# A minibinder on the surface of a VapC family toxin

The binder covers a surface where strands, loops and stretches of helix meet on a type II toxin-antitoxin system VapC family toxin from an Acidimicrobiales bacterium. Nonpolar and charged side chains lie close together there. All the structures and binding effects described here were computed, and none was measured.

The target sequence: MSGGLLYVDTSALLRRYVAAPHRLMVVEAMEATSVWVASTLTRTEILLALQEVVVSPEQLSVLWATVRGEWDAFWEVPIDQRCLNRAVDIGGQFGLGTIDALQLAAADRLPRPARFLTLERQQIPAAAELGFEVISALDATQ

The starting minibinder, 65 residues long: RGLTDPEDMELFLRFARKWAKKVSKKDPGKAKKLAELLEEMASAIESGDSEAFNEAAEEFLDVVD

In the starting model, the binder's first helix laid Leu11, Phe12, Phe15 and Trp19 across a patch including target Val35, Trp75 and Pro78. Binder Asp5, Glu7 and Asp8 formed salt bridges with target Arg82, and Asp8 also reached target Arg109. The binder's N-terminal loop ran past target Pro111 and Arg112. A script chose swaps in the binder, and each candidate was compared with the working design, the best one so far.

## The first helix and the N-terminal loop

Bearing Asp5→Val + Asp8→Trp + Phe12→Met + Asp65→Gln, the binder was predicted to hold the target less strongly. It could not be placed reliably, so its new contacts are unknown. The swaps removed two carboxylates from beside the target's arginines and an aromatic ring from target Trp75, and any of those losses could have mattered.

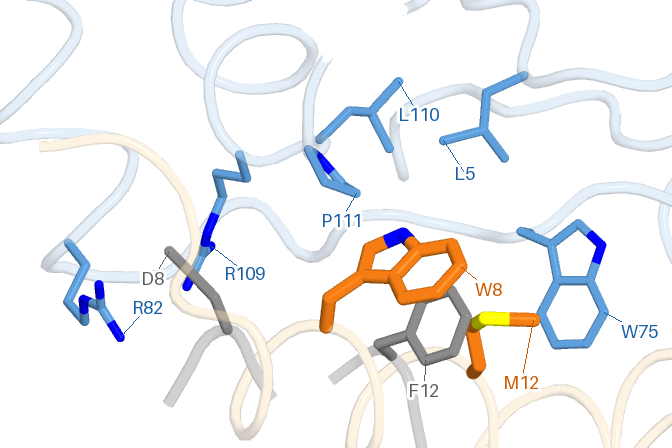
Asp8→Trp and Phe12→Met near target Trp75, Arg82 and Arg109, with old side chains gray, new ones orange and target residues blue. Dashes in these pictures mark polar contacts in a single prediction; the description keeps to bonds found in a majority of the models.

Arg1→Phe + Asp8→Glu + Leu11→Tyr + Lys22→Arg gave a binder computed to be looser than the working design, again with an uncertain pose. Binder Leu11 had fitted against target Pro78 and Arg109, where a tyrosine may have been too bulky. Glutamate kept the charge at position 8 but carried it on a longer side chain.

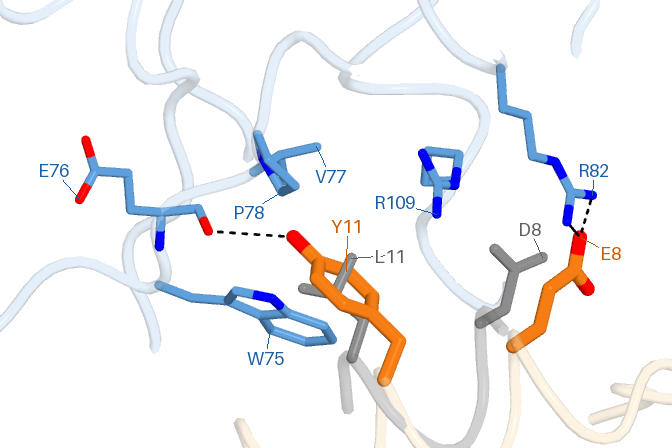
Leu11→Tyr and Asp8→Glu beside target Trp75, Pro78, Arg82 and Arg109.

Once Thr4→Leu + Glu7→Asp + Asp8→Ser were made, the modelled interaction was about as strong as before. Binder Leu4 settled against target Leu110 and Pro111, where threonine had made no steady contact. However, Asp7 only grazed target Arg82 and Arg109, Ser8 replaced its predecessor's salt bridges with a hydrogen bond to target Arg109, and some loop contacts disappeared. Gains and losses may have cancelled, and the swaps were not kept.

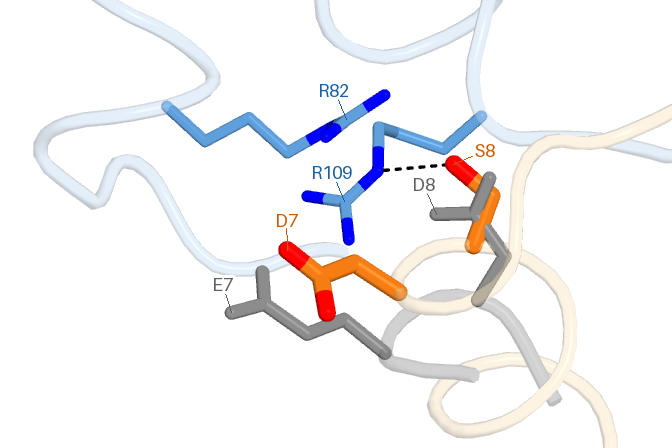
Asp8→Ser and Glu7→Asp facing target Arg82 and Arg109.

Phe12→Leu + Lys18→Trp would, on this prediction, make binding little different. The pose shifted, and the binder's position 12 left target Trp75 for Pro111. Trp18 lay against target Val35 and Trp75, whereas the lysine had only brushed target Asp72. Binder Phe15 gained nonpolar neighbours while the N-terminal loop lost contacts, which suggests a redistribution with no net gain. The starting sequence remained the working design.

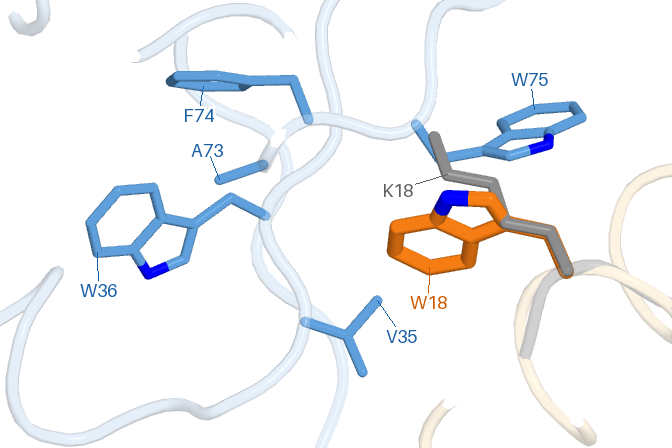
Lys18→Trp near target Val35 and Trp75, with the old binder laid onto the new pose.

With Thr4→Leu + Trp19→Arg, affinity was expected to increase, and both swaps were carried forward. Leu4 again met target Leu110 and Pro111 as neighbouring loop contacts fell away. Trp19 had rested on target Ser34, Val35 and Trp75, whereas Arg19 hydrogen-bonded to the backbone of target Ser34 and Ala73. Arginine's long reach and multiple donors suit exposed carbonyls. Since Leu4 had already appeared without a net gain, Arg19 is a tempting explanation, but neither swap was tested alone.

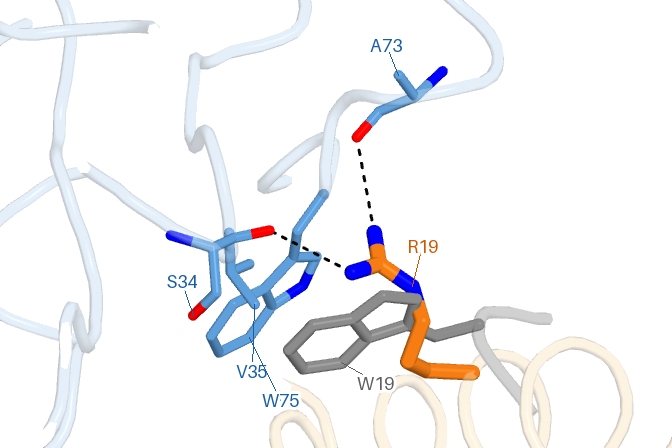
Trp19→Arg among target Ser34, Val35, Ala73 and Trp75.

## The central patch and the binder's C-terminal end

Bearing Asp8→Trp + Leu11→Phe + Phe15→Tyr + Leu61→Gln, the binder was predicted to bind far less strongly, and no dependable pose emerged. Asp8's salt bridges were no longer possible, and two side chains on the target's Val35, Trp75 and Pro78 patch grew larger. The leucine that had touched target Leu5 also became a polar residue. Crowding and lost charge pairing are both plausible causes.

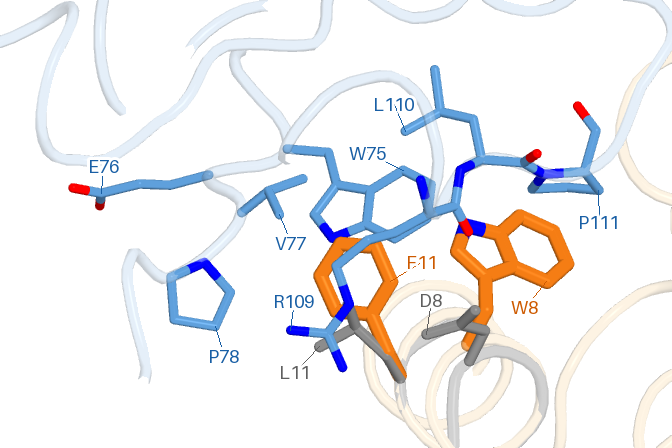
Asp8→Trp and Leu11→Phe near target Trp75, Pro78 and Arg109, with the candidate laid onto the earlier design's pose.

Arg14→Asp + Asp65→Ala was computed to be much tighter and became the working design. Asp65 had touched target Ser34 and hydrogen-bonded to the backbone of target Gly3. Ala65 instead sat against target Ser2, and binder Leu61 gained contact with target Gly4. Position 14 had no steady partner before or after. These modest changes do not explain so large a gain, although an acid at 14 might suit an arginine-bearing surface from a distance.

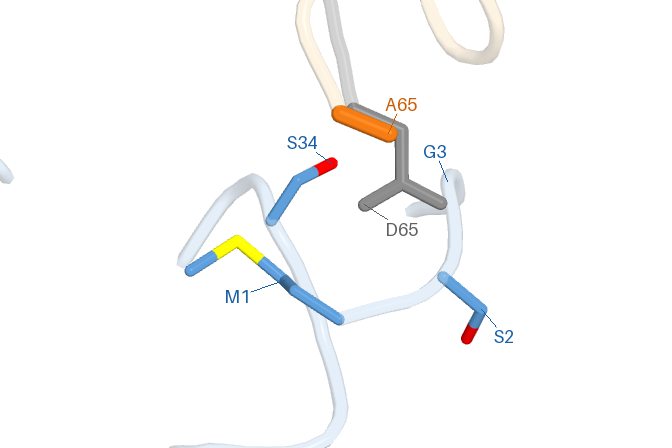
Asp65→Ala beside target Met1, Ser2, Gly3 and Ser34.

Once Leu11→Lys + Arg19→Lys were made, the modelled interaction was badly undermined. Leu11 had nestled among target Trp75, Pro78 and Arg109, but Lys11 formed a salt bridge with target Glu76. Position 19 exchanged the backbone of target Ala73 for that of Ser34. In the shifted pose, binder Leu4 lost its packing and Asp8 its bridge to target Arg82. The new ion pair apparently could not repay those losses.

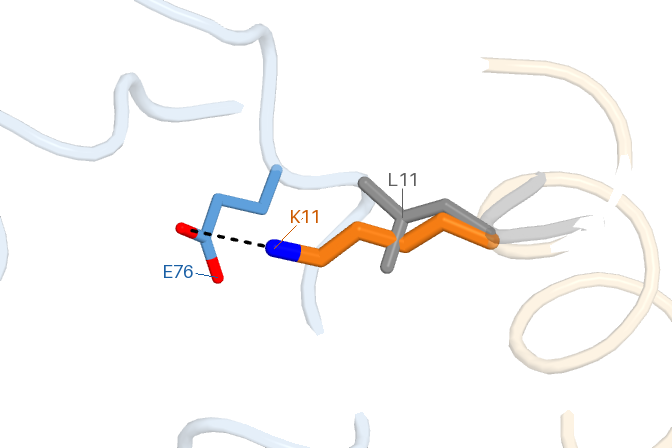
Leu11→Lys and target Glu76, with the old binder laid onto the new pose.

## Around target Arg82 and Arg109

On this prediction, Asp5→Tyr + Glu7→Trp would make binding much weaker. Both binder acids had lain against target Arg82, with Asp5 forming a salt bridge. The candidate's placement was too uncertain to read contacts from. Aromatic rings can stack on arginine, but here they seem to have been a poor substitute for negative charge.

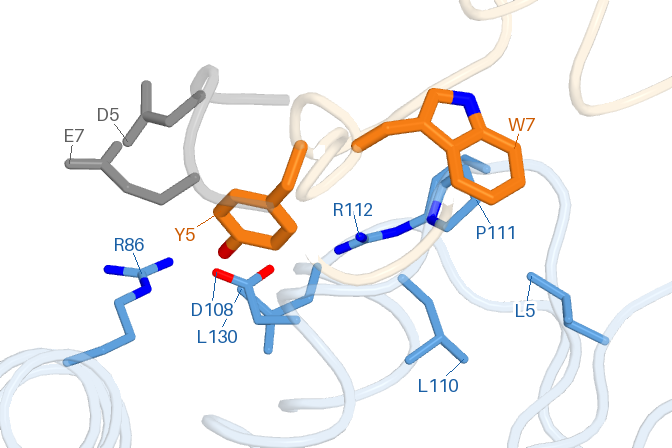
Asp5→Tyr and Glu7→Trp with target Arg86, Asp108, Pro111 and Arg112, the candidate laid onto the earlier design's pose.

With Glu7→Asp + Asp8→Ser + Lys21→Ala + Val64→Ile, affinity was expected to rise, and all four swaps were kept. Glu7 had simply leaned on target Arg82, while the shorter Asp7 bridged both target Arg82 and Arg109. It thus took over the pairing given up at position 8, where serine hydrogen-bonded to target Arg109. Position 21 stayed off the target, and position 64 still only skimmed target Val35.

Elsewhere, binder Asn54 gained a hydrogen bond to the backbone of target Arg112, and binder Leu61 lost some packing. The same swaps at 7 and 8 had earlier come without Asp7's bridges or any net gain, so their value probably depends on the surrounding sequence.

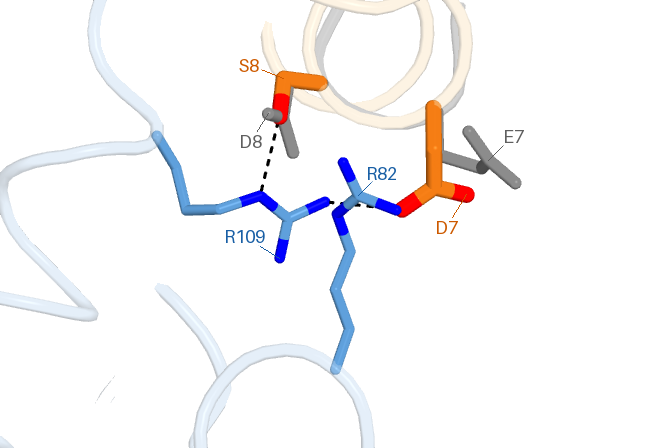
Asp8→Ser and Glu7→Asp alongside target Arg82 and Arg109.

Bearing Asp7→Glu + Asp14→Glu + Arg19→Lys, the binder was predicted to bind less strongly. Every charge was conserved, yet Glu7 bridged only target Arg82, and Lys19 lacked arginine's hydrogen bond to target Ala73. Position 14 still had no steady partner. Side-chain length and shape therefore seem to matter as well as charge.

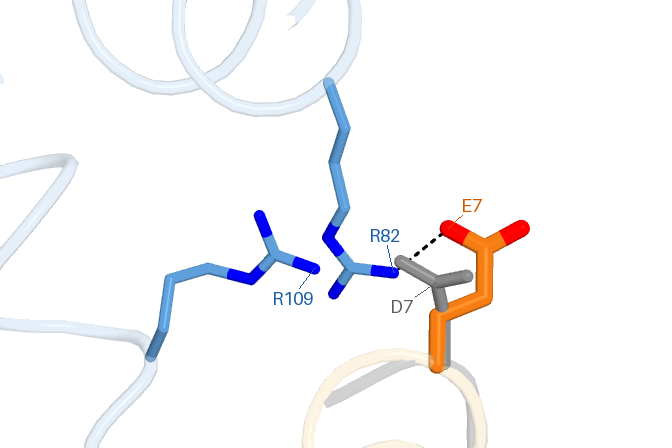
Asp7→Glu opposite target Arg82 and Arg109.

## The target loop at Arg112 and Pro113

Gly2→Gln + Asp5→Asn + Arg19→Ile + Glu58→Ser was computed to be far looser than the working design, with no trustworthy pose. Asparagine could not keep Asp5's salt bridge to target Arg82, and isoleucine's side chain could not donate a hydrogen bond to target Ala73. Serine also offered less surface than Glu58 had laid on target Pro113. These possible costs cannot be separated.

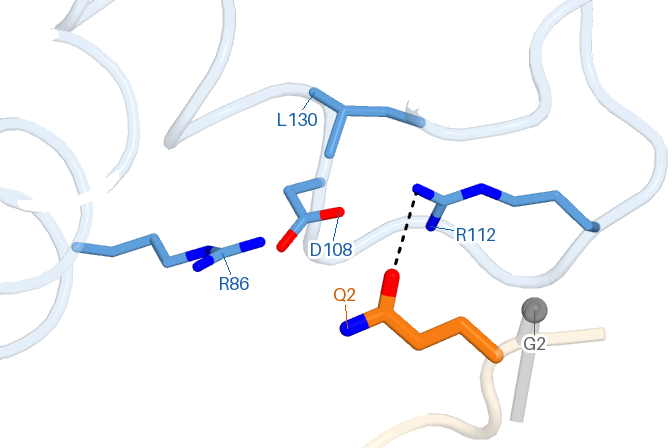
Gly2→Gln near target Arg86, Asp108, Arg112 and Leu130.

Once Gly2→Glu + Glu58→Gln + Asp62→Glu were made, the modelled interaction was strengthened, and this candidate became the working design. Glycine had hardly reached target Arg112, whereas Glu2 lay against both that residue and target Leu130, though without a salt bridge. Gln58 kept the contact with target Pro113 and added a hydrogen bond to the backbone of target Arg112. An amide can donate to a backbone carbonyl as a carboxylate cannot, which may have contributed. Position 62 stayed clear of the target.

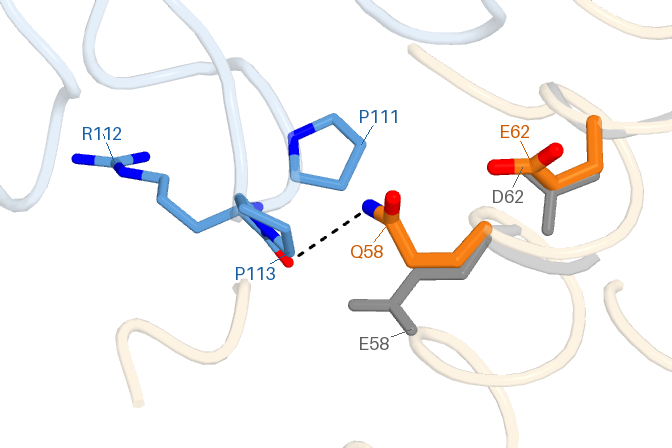
Glu58→Gln and Asp62→Glu with target Pro111, Arg112 and Pro113.

## Across the binder's first and third helices

Phe15→Ile + Arg19→Phe + Gln58→Asn would, on this prediction, make binding far weaker. Ile15 still touched target Trp75 but no longer reached target Val35. Phe19 traded the backbone hydrogen bond for packing against target Ala73, Phe74 and Trp75. Asn58 kept its bond to target Arg112 but lost target Pro113. Binder Ala16, Phe60 and Leu61 gathered around target Trp75 as binder Leu11 left it, so simply surrounding that ring with nonpolar groups was apparently insufficient.

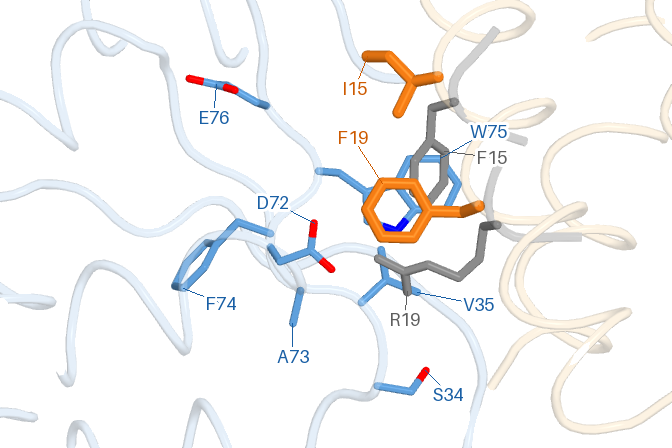
Arg19→Phe and Phe15→Ile over target Val35, Ala73, Phe74 and Trp75.

With Ser8→Thr + Ile64→Asp, affinity was expected to fall sharply. Thr8 kept the hydrogen bond to target Arg109 and also touched target Trp75, while Asp64 only grazed target Ser34 and Val35. The pose shifted and binder Glu2 gained contacts, but Leu4 lost target Leu110, Asp7 its bridge to target Arg109, and Leu11 target Trp75. Either the extra methyl group or a new charge near a nonpolar patch could have displaced the binder.

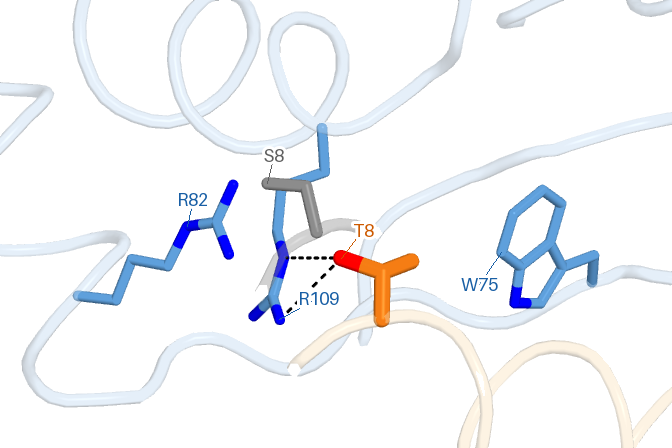
Ser8→Thr beside target Trp75, Arg82 and Arg109.

Bearing Arg19→Ile + Gln58→Trp, the binder was predicted to bind much less strongly. Ile19 found no steady partner, and Trp58 lay on target Arg112 and Pro113 without glutamine's hydrogen bond. Both positions thus lost their bonds to the target backbone, which added bulk seemingly could not replace. Binder Leu4 also left target Leu110, and Asp7 no longer bridged target Arg109.

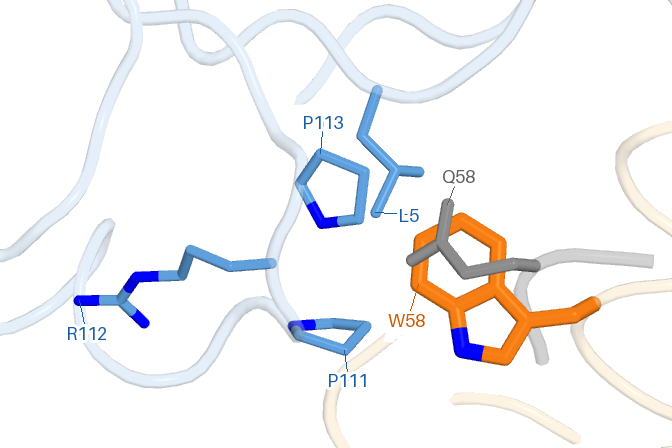
Gln58→Trp near target Leu5, Pro111, Arg112 and Pro113.

Phe15→Ser + Asn54→Gly gave a binder computed to be far looser. Ser15 touched target Trp75 but could not span to target Val35 as the ring had. Gly54 lost the hydrogen bond to target Arg112, and glycine may also have loosened the helix. Binder Arg19 gained contacts and Leu11 moved from target Trp75 to Val77, while Glu2 lost target Arg112 and Asp7 its bridge to target Arg109.

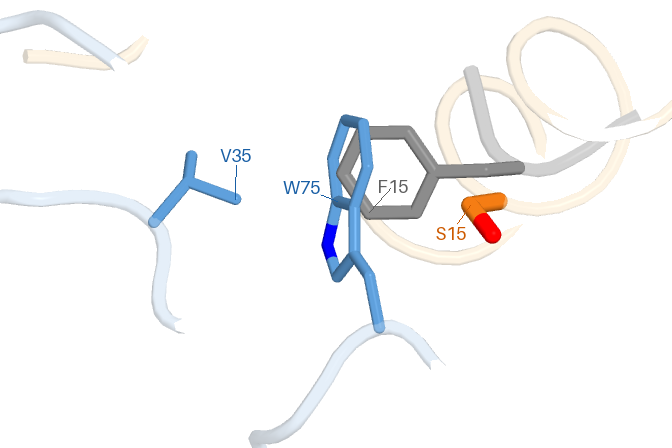
Phe15→Ser against target Val35 and Trp75.

Once Asp7→Glu + Gln58→Thr were made, the modelled interaction was weakened. As before, Glu7 paired with target Arg82 but missed target Arg109. Thr58, probably too short, reached neither the backbone of target Arg112 nor target Pro113. Binder Ala65 regained contact with target Ser2, but the working design stayed as it was.

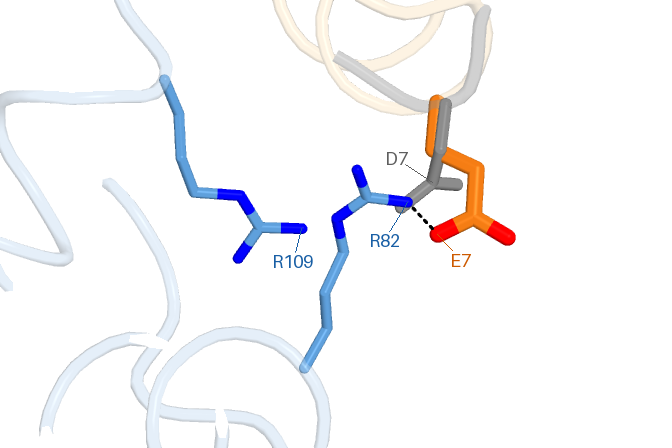
Asp7→Glu next to target Arg82 and Arg109.

## The whole interface

The best design was the one produced by Gly2→Glu + Glu58→Gln + Asp62→Glu. It also carried Thr4→Leu, Glu7→Asp, Asp8→Ser, Arg14→Asp, Trp19→Arg, Lys21→Ala, Val64→Ile and Asp65→Ala. Its interface was modelled with confidence, and it was predicted to bind far better than the start.

Its sequence: RELLDPDSMELFLDFARKRAAKVSKKDPGKAKKLAELLEEMASAIESGDSEAFNEAAQEFLEVIA

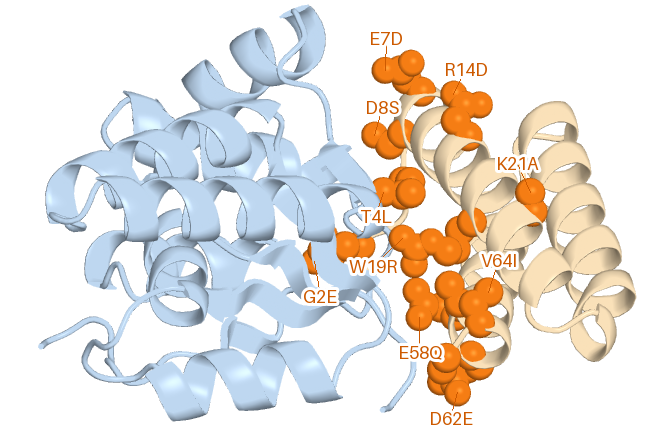
The final complex, with the target pale blue, the binder pale orange and side chains that differ from the start as orange spheres.

The predictions favor a nonpolar centre, with binder Leu11, Phe12 and Phe15 around target Trp75, Leu4 on target Leu110 and Pro111, and Leu61 on target Gly4 and Leu5. Opposite target Arg82 and Arg109, they favor aspartates at binder positions 5 and 7, with a small serine at 8. At the edges they favor side chains that hydrogen-bond to the target backbone: binder Arg19 to target Ala73, and binder Asn54 and Gln58 to target Arg112, which binder Glu2 also rests against.

The predictions disfavor replacing the acids with aromatics, putting bulk or charge at position 11, shrinking Phe15, and trading backbone hydrogen bonds at 19 or 58 for nonpolar packing. Even conservative choices, such as lysine at 19 or a return to glutamate at 7, accompanied weaker predicted binding. Every candidate combined several swaps, so each of these preferences remains an inference from the combinations tried.